The target, a HicB family antitoxin of a type II toxin-antitoxin system from a candidate division KSB1 bacterium: MKLLTKEKDTAIFVPEKKMDVVVFRDDDQYTAYCPDLDLATAQDSPEAAIEDIILAIREYVEDYMKNFETYSKSPNRKQHLPLIQHIVSLKDDWELREIIEVRYGDIYIRSV

The starting binder, a 124-residue nanobody: QVQLQESGGGLVQTGGSLRLSCKASGRTFSSRAMAWSRQAPGKQREFVASITPDGSYAYYSGSVKGRFTVSRDNAKETVYLQMNDLKPEDSAVYYCAANRGRAMPRSVDNYDYWGRGTQVTVSS

Backbone model:
Amino acid sequence: MKLLTKEKDTAIFVPEKKMDVVVFRDDDQYTAYCPDLDLATAQDSPEAAIEDIILAIREYVEDYMKNFETYSKSPNRKQHLPLIQHIVSLKDDWELREIIEVRYGDIYIRSV
Amino acid sequence: QVQLQESGGGLVQTGGSLRLSCKASGRTFSSRAMAWSRQAPGKQREFVASITPDGSYAYYSGSVKGRFTVSRDNAKETVYLQMNDLKPEDSAVYYCAANRGRAMPRSVDNYDYWGRGTQVTVSS
Repeated sequence: MKLLTKEKDTAIFVPEKKMDVVVFRDDDQYTAYCPDLDLATAQDSPEAAIEDIILAIREYVEDYMKNFETYSKSPNRKQHLPLIQHIVSLKDDWELREIIEVRYGDIYIRSV
Repeated sequence: QVQLQESGGGLVQTGGSLRLSCKASGRTFSSRAMAWSRQAPGKQREFVASITPDGSYAYYSGSVKGRFTVSRDNAKETVYLQMNDLKPEDSAVYYCAANRGRAMPRSVDNYDYWGRGTQVTVSS
């Protein structure tokens, strides 16, 4: 939890975000991308793309646990395990959404 | 469990066209995101294109966008890459890839199944 503000005898705390979902327009479609798990989905609207990436995250987590030996030893996917375990510990869809920060705009990749 | 076999590569002149095919064998083709990647000698493998399980949405690298078109025929368990306006820089071994699930990884290395590749050579 992150302290947002404090006034007199009260304080407001907000959840700390654990995952990013970037939503951007790509031609006549919208992409939702989760860089933490390297997953992307596309739909006709930003709202639908967000819903689809959430489903894709849940599908991936389930598949990861079902094929644990394969994924946890993969050079490409073993680093996802701490986040996978955290998502598995969540009670419901609401708690999953609490850890997601949605950002709008194009991603920028550069060499330095 | 999933086997991928690319075909359609060959030698072509600059400005020419080729169509690659990738025949999949195994279960649940229509539930999988598919992709094409390529690797030129001395270079790292790079992403080319990806396509959603139902074929409705596609992504392209900036270097091929507007020239290449990815498509799929789920009844034939085949994914295609139509390559137009080919350039010498497009010369590479082209690989078909499949994810276990519906989402398309943006990293070329995060696809689960890979074909053996087909050579495309574009001459000046």

The site spanned target strands (including Tyr33 and Asp38 to Ala42), an acidic helical surface (Asp52, Glu59, Asp63) and a loop bearing Asn76 and Arg77. The binder's CDR3 reached all three, while its CDR2 lay against target Gln29, Thr31 and Ala42. Numbering is sequential along each chain and follows no antibody scheme. All structures and outcomes here were predicted, and none was measured.

## Candidate 1

Tyr59Ile, Pro105Gly and Asp112Ser were applied to the starting binder, the first working design. In CDR2, Tyr59 had hydrogen-bonded to target Thr31 and the Thr41 backbone. In CDR3, Pro105 had grazed target Asp38 and Arg77, and Asp112 had formed a salt bridge with that arginine.

Judged against the working design, the replacements conferred diminished predicted binding and were dropped. No reliable pose emerged. Lost polar contacts may have mattered, but no single replacement could be blamed.

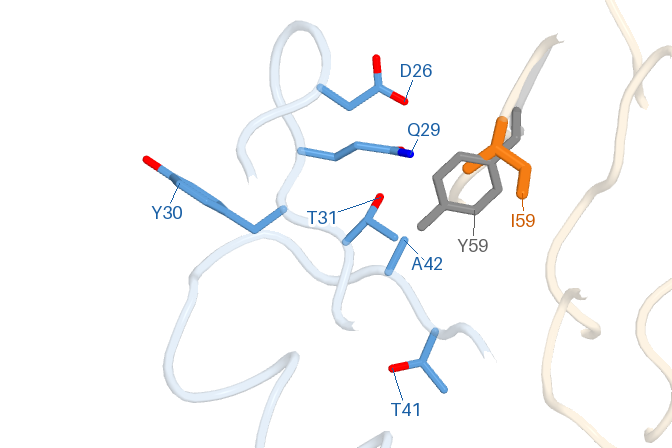
Tyr59Ile near target Thr31, Thr41 and Ala42, with the old side chain gray, the new one orange and target residues blue. The close-ups each come from a single predicted structure, whose polar contacts are dashed; the text follows the consensus of the predictions, so the two can differ.

## Candidate 2

This candidate combined Tyr57Phe, Gly101Asp and Arg102Ser. Tyr57 had rested against target Gln29, Ala42 and Gln43. Gly101 had brushed target Glu59, while Arg102 had contacted that glutamate and paired with target Asp52.

The variant was predicted to perform worse than the working design and was set aside. Its placement was uncertain, though adding negative charge and removing positive charge beside an acidic helix was plausibly unfavorable.

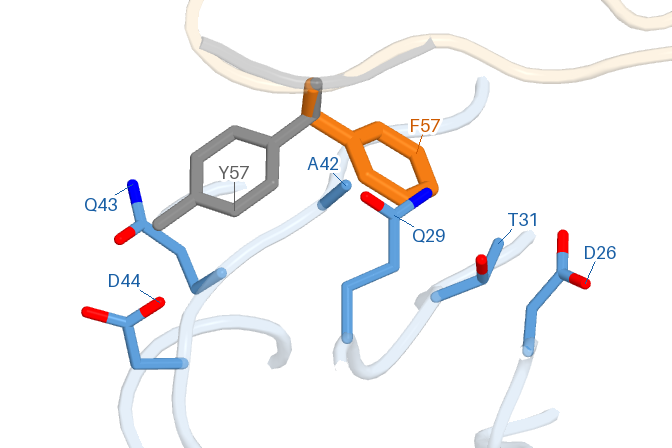
Tyr57Phe, overlaid on the earlier pose, near target Gln29, Ala42 and Gln43.

## Candidate 3

Gly101Leu, Asp109Gly and Asn110Gln all fell in CDR3. Gly101 had scarcely reached target Glu59, and the Asp109 backbone had hydrogen-bonded to target Asn76. Asn110 had bonded to target Asp38 and, through its backbone, Arg77.

The modelled complex was likely tighter, and this became the working design. Leu101 packed against target Tyr60 and Asp63, and Gly109 kept the backbone bond. Gln110 traded the Asp38 hydrogen bond for packing and added bonds to target Arg77 and the Asn76 backbone. Binder Ser107 gained a bond to target Asp38, while CDR2 lost some contacts. Leucine covering an aromatic surface was a plausible benefit, although the replacements were not separated here.

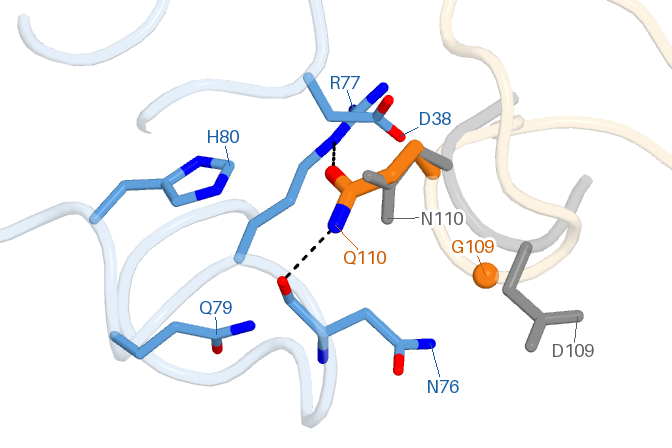
Asn110Gln and Asp109Gly beside target Asp38, Asn76 and Arg77.

## Candidate 4

Leu101His replaced the leucine lying against target Tyr60 and Asp63.

Carrying it, the binder was expected to attach far less firmly, so leucine stayed. There was no dependable pose, but a rigid, polar ring may have suited this patch less well than an aliphatic chain.

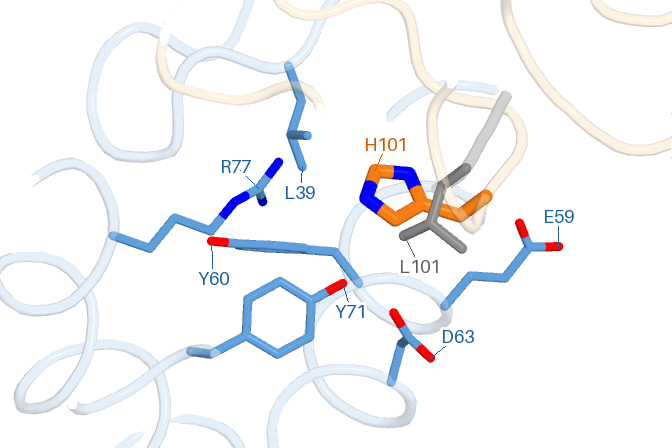
Leu101His near target Glu59, Tyr60 and Asp63.

## Candidate 5

Arg100Ser, Arg106Asn and Gln110Asp came together. Arg100 had formed a salt bridge with target Asp63 and hydrogen bonds with Asn67 and Tyr71. Arg106 had leaned on target Tyr33, and Gln110 had engaged target Asp38, Asn76 and Arg77.

The set conferred greatly diminished predicted binding and was discarded. Its contacts could not be assigned. Removing two arginines and adding an acid probably made CDR3 a poorer match for the target's carboxylates.

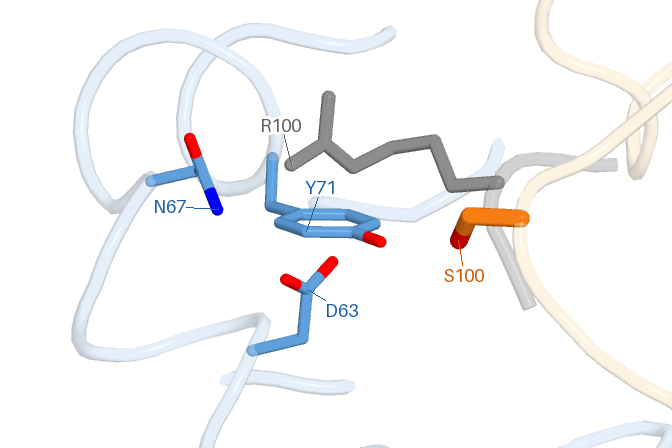
Arg100Ser, overlaid on the earlier pose, with target Asp63, Asn67 and Tyr71.

## Candidate 6

Gly109Thr added a side chain where only the binder's backbone had bonded to target Asn76.

The variant performed worse than the working design in the prediction, and glycine was retained. Thr109 kept the backbone bond and added both packing and another hydrogen bond with Asn76, so the contacts did not explain the result. The loop may have benefited from glycine's conformational freedom.

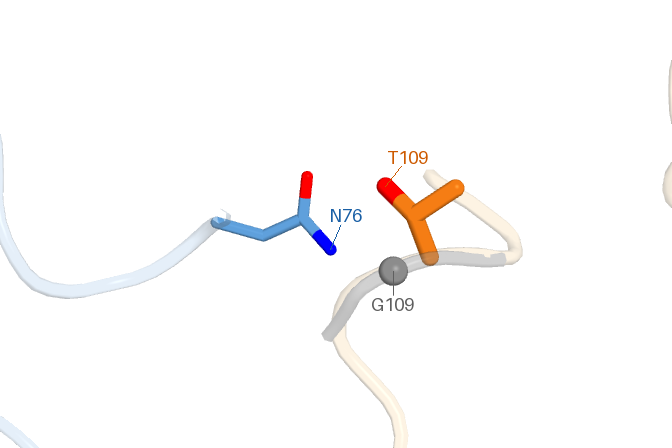
Gly109Thr beside target Asn76.

## Candidate 7

Pro105Lys replaced a proline that had only skimmed target Asp38 and Arg77.

The computed complex was likely much looser, and proline was kept. No trustworthy pose was found. Since the earlier set containing Pro105Gly also fared worse, the proline ring may have helped hold CDR3 in shape.

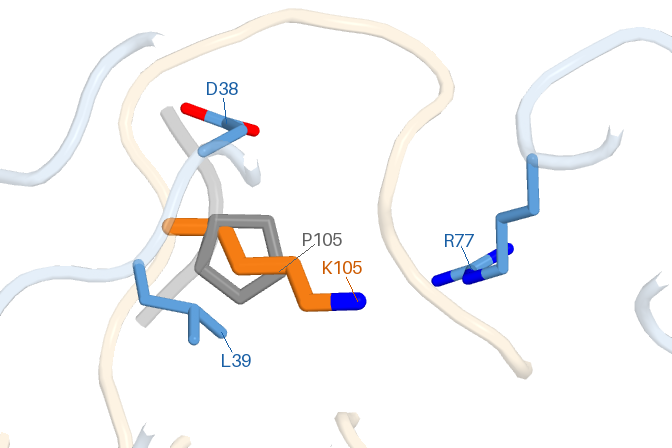
Pro105Lys near target Asp38, Leu39 and Arg77.

## Candidate 8

Ser56Leu altered a CDR2 residue in marginal contact with target Gln29.

The binder was expected to attach with about equal firmness, and the replacement was not carried forward. Leu56 found no steady partner, suggesting a position peripheral to the interface. Neighboring Tyr57 and Ala58 gained contacts with target Gln43, Asp44 and Gln29 without evident benefit.

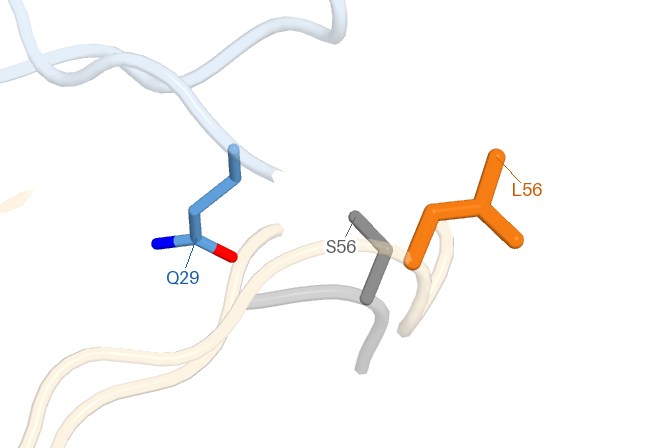
Ser56Leu beside target Gln29.

## Candidate 9

Arg106Leu replaced the arginine that had lain against target Tyr33 while its backbone bonded to target Asp38.

Judged against the working design, it conferred greatly improved predicted binding and was adopted. Leu106 preserved both contacts and also packed against target Ala40. Binder Tyr59 gained packing with target Phe24, Ile107 and Ile109. The largely nonpolar surface of Tyr33 and Ala40 probably suited a compact hydrophobic side chain better than a long, charged one.

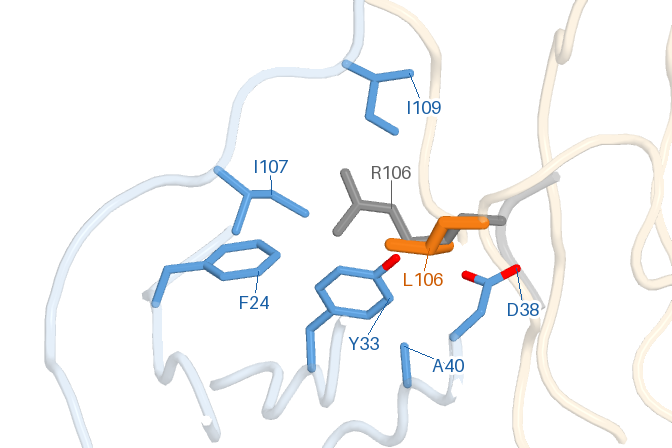
Arg106Leu with target Tyr33, Asp38 and Ala40.

## Candidate 10

Arg102Leu made the same exchange at an arginine that had formed salt bridges with target Asp52 and Glu59.

This variant was predicted to perform far worse than the working design and was dropped. It could not be placed with confidence. Leucine cannot pair with carboxylates, so losing the bridges was the likely cause.

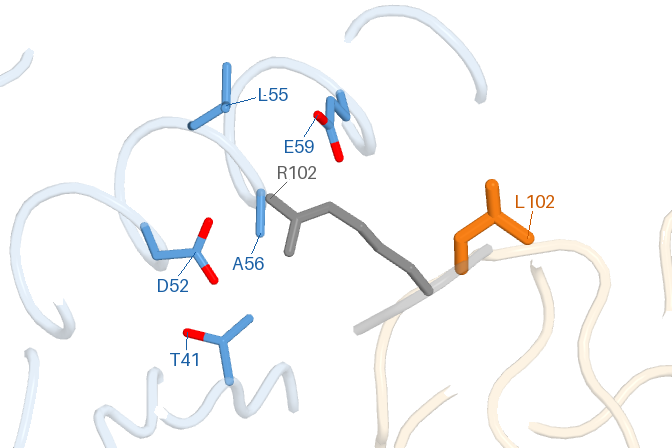
Arg102Leu, overlaid on the earlier pose, near target Asp52, Leu55 and Glu59.

## Candidate 11

Leu101Tyr, Arg102Gln and Gly109Lys were combined. The old residues had supplied, respectively, packing against target Tyr60 and Asp63, salt bridges to Asp52 and Glu59, and a backbone bond to Asn76.

The modelled complex was likely much looser, leaving the working design unchanged. The pose was unresolved. Each position had also responded poorly to a different single replacement, so added bulk, lost charge or reduced flexibility could all have contributed.

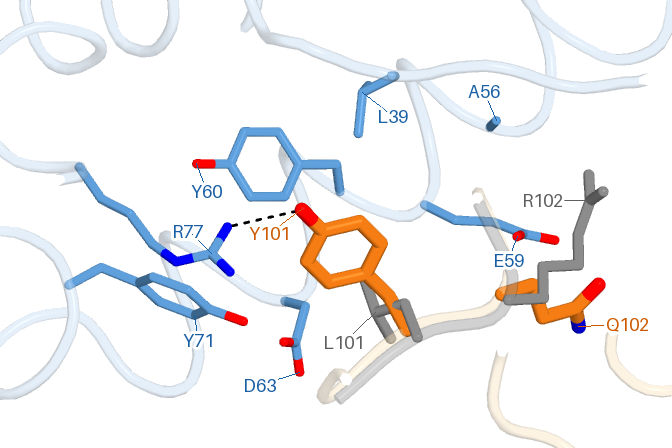
Leu101Tyr and Arg102Gln near target Glu59, Tyr60 and Asp63.

## Candidate 12

This candidate carried Arg102Val, Leu106Glu and Asp112Ser. Arg102 had paired with target Asp52 and Glu59, Leu106 had covered target Tyr33 and Ala40, and Asp112 had paired with target Arg77.

The binder was expected to attach far less firmly, and none of the replacements was kept. No reliable pose resulted. Lost salt bridges and an acid facing a nonpolar patch were both plausible causes.

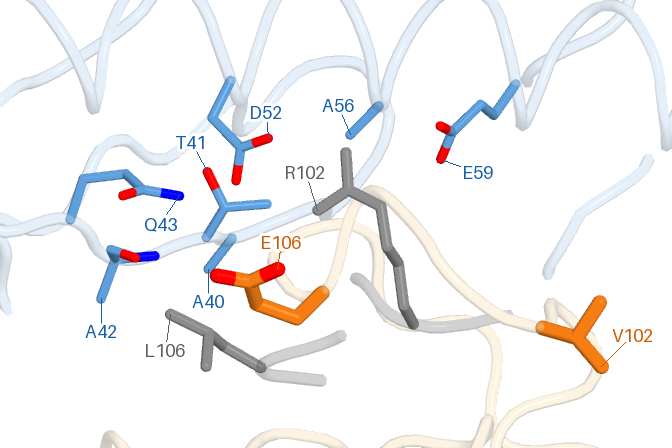
Arg102Val and Leu106Glu, overlaid on the earlier pose, with target Ala40, Asp52 and Glu59.

## Candidate 13

Gln110Leu replaced a glutamine that had packed against target Asp38 and Asn76 and hydrogen-bonded to Arg77 and the Asn76 backbone.

It conferred diminished predicted binding and was not adopted. Leu110 touched all three residues and target His80, but only its backbone bond to Arg77 survived among the hydrogen bonds. Binder Tyr57 also exchanged contacts with target Asp26 and Thr31 for Gln43 and Asp44. In this polar pocket, extra packing apparently could not replace hydrogen bonding.

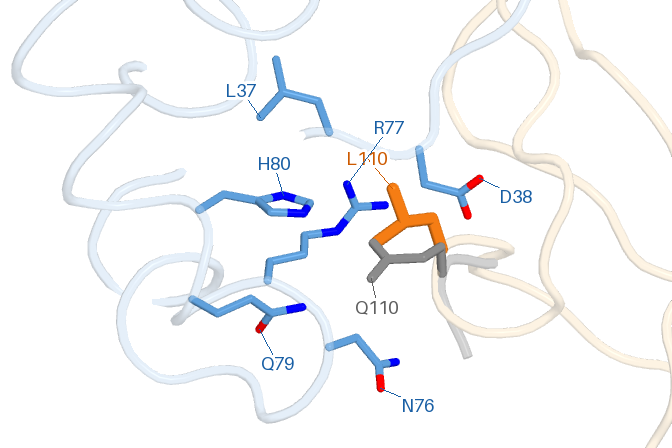
Gln110Leu among target Asp38, Asn76, Arg77 and His80.

## Candidate 14

Arg100His changed the residue that had formed a salt bridge with target Asp63 and hydrogen bonds with Asn67 and Tyr71.

The variant was computed to perform worse than the working design, so arginine remained. His100 made only a hydrogen bond to Asp63, and binder Tyr57 again lost target Asp26 and Thr31. Shorter and mostly neutral, histidine probably lacked the reach and charge to engage the whole patch.

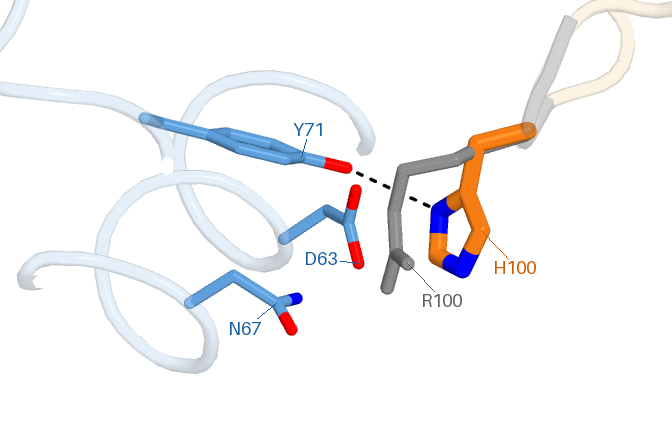
Arg100His with target Asp63, Asn67 and Tyr71.

## Candidate 15

Gln110Asn restored the starting residue where glutamine had contacted target Asp38, Asn76 and Arg77.

The predicted complex was likely tighter, and this became the working design. Asn110 gave up Asn76 but regained the hydrogen bond to Asp38, packed against Asp38 and Arg77, and kept its backbone bond to Arg77. The shorter amide seemed better positioned for Asp38. This suggested that candidate 3 had gained through one or both of its other replacements.

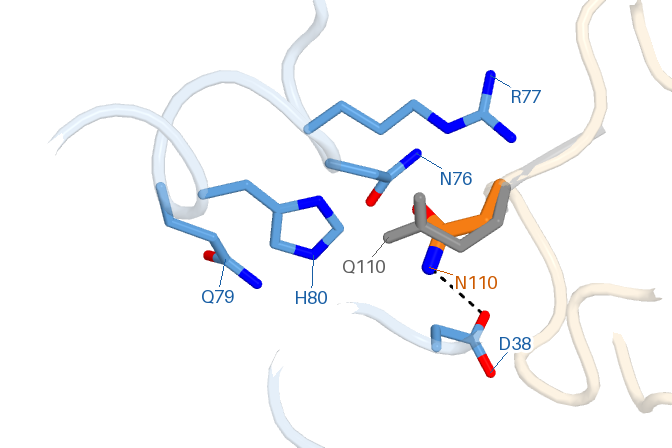
Gln110Asn among target Asp38, Asn76 and Arg77.

## Candidate 16

Tyr57Glu replaced a CDR2 tyrosine that had hydrogen-bonded to target Asp26 and Thr31 and packed against both, as well as Gln29 and Ala42.

Carrying it, the binder was expected to attach much less firmly, and tyrosine stayed. Glu57 retained only the packing with Gln29 and Ala42. Losing the ring and hydroxyl, perhaps compounded by repulsion from Asp26, was the likely reason.

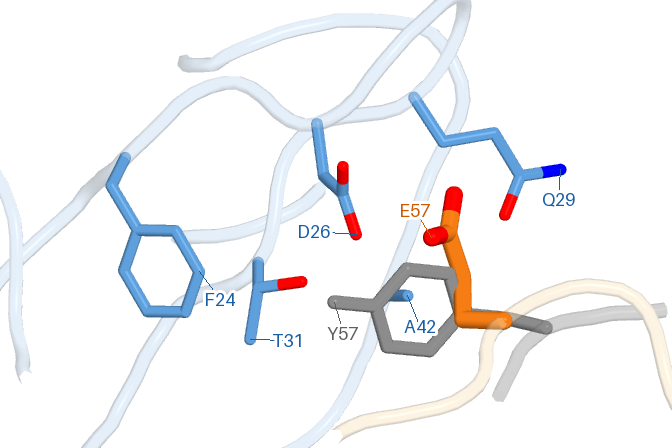
Tyr57Glu near target Asp26, Gln29, Thr31 and Ala42.

## The final design and what the predictions favored

Candidate 15 was the best overall, with far better predicted binding than the start. It carried Gly101Leu, Arg106Leu and Asp109Gly: QVQLQESGGGLVQTGGSLRLSCKASGRTFSSRAMAWSRQAPGKQREFVASITPDGSYAYYSGSVKGRFTVSRDNAKETVYLQMNDLKPEDSAVYYCAANRLRAMPLSVGNYDYWGRGTQVTVSS

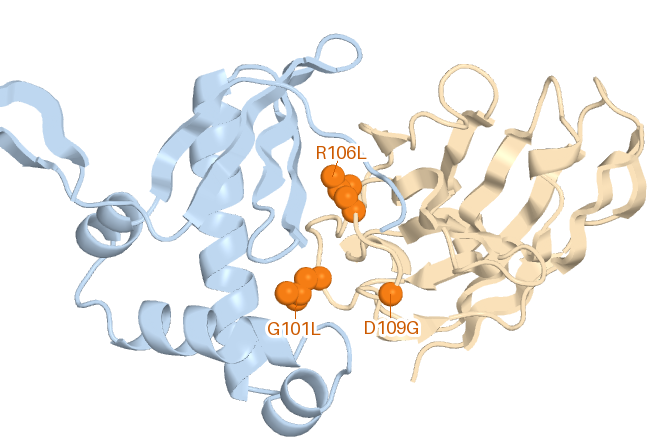
The final complex, with the target pale blue, the binder pale orange and side chains differing from the start as orange spheres.

The predictions favored a CDR3 matched to each patch of the target: arginines at binder positions 100 and 102 for the acidic helix, and leucines at 101 and 106 for the surfaces around target Tyr60 and Tyr33. A short amide at 110 suited target Asp38, while Pro105 and Gly109 probably supported the loop's shape. Binder Asp112 paired with target Arg77 and binder Tyr59 covered a hydrophobic patch, though neither was varied alone. At binder position 57, tyrosine supplied both packing and hydrogen bonds.

The predictions disfavored removing either arginine's charge, an acid at 57, histidine at 101, lysine at 105, threonine at 109 and leucine at 110. Hydrophobic side chains were favored where they met nonpolar surface, and disfavored where they displaced salt bridges or hydrogen bonds.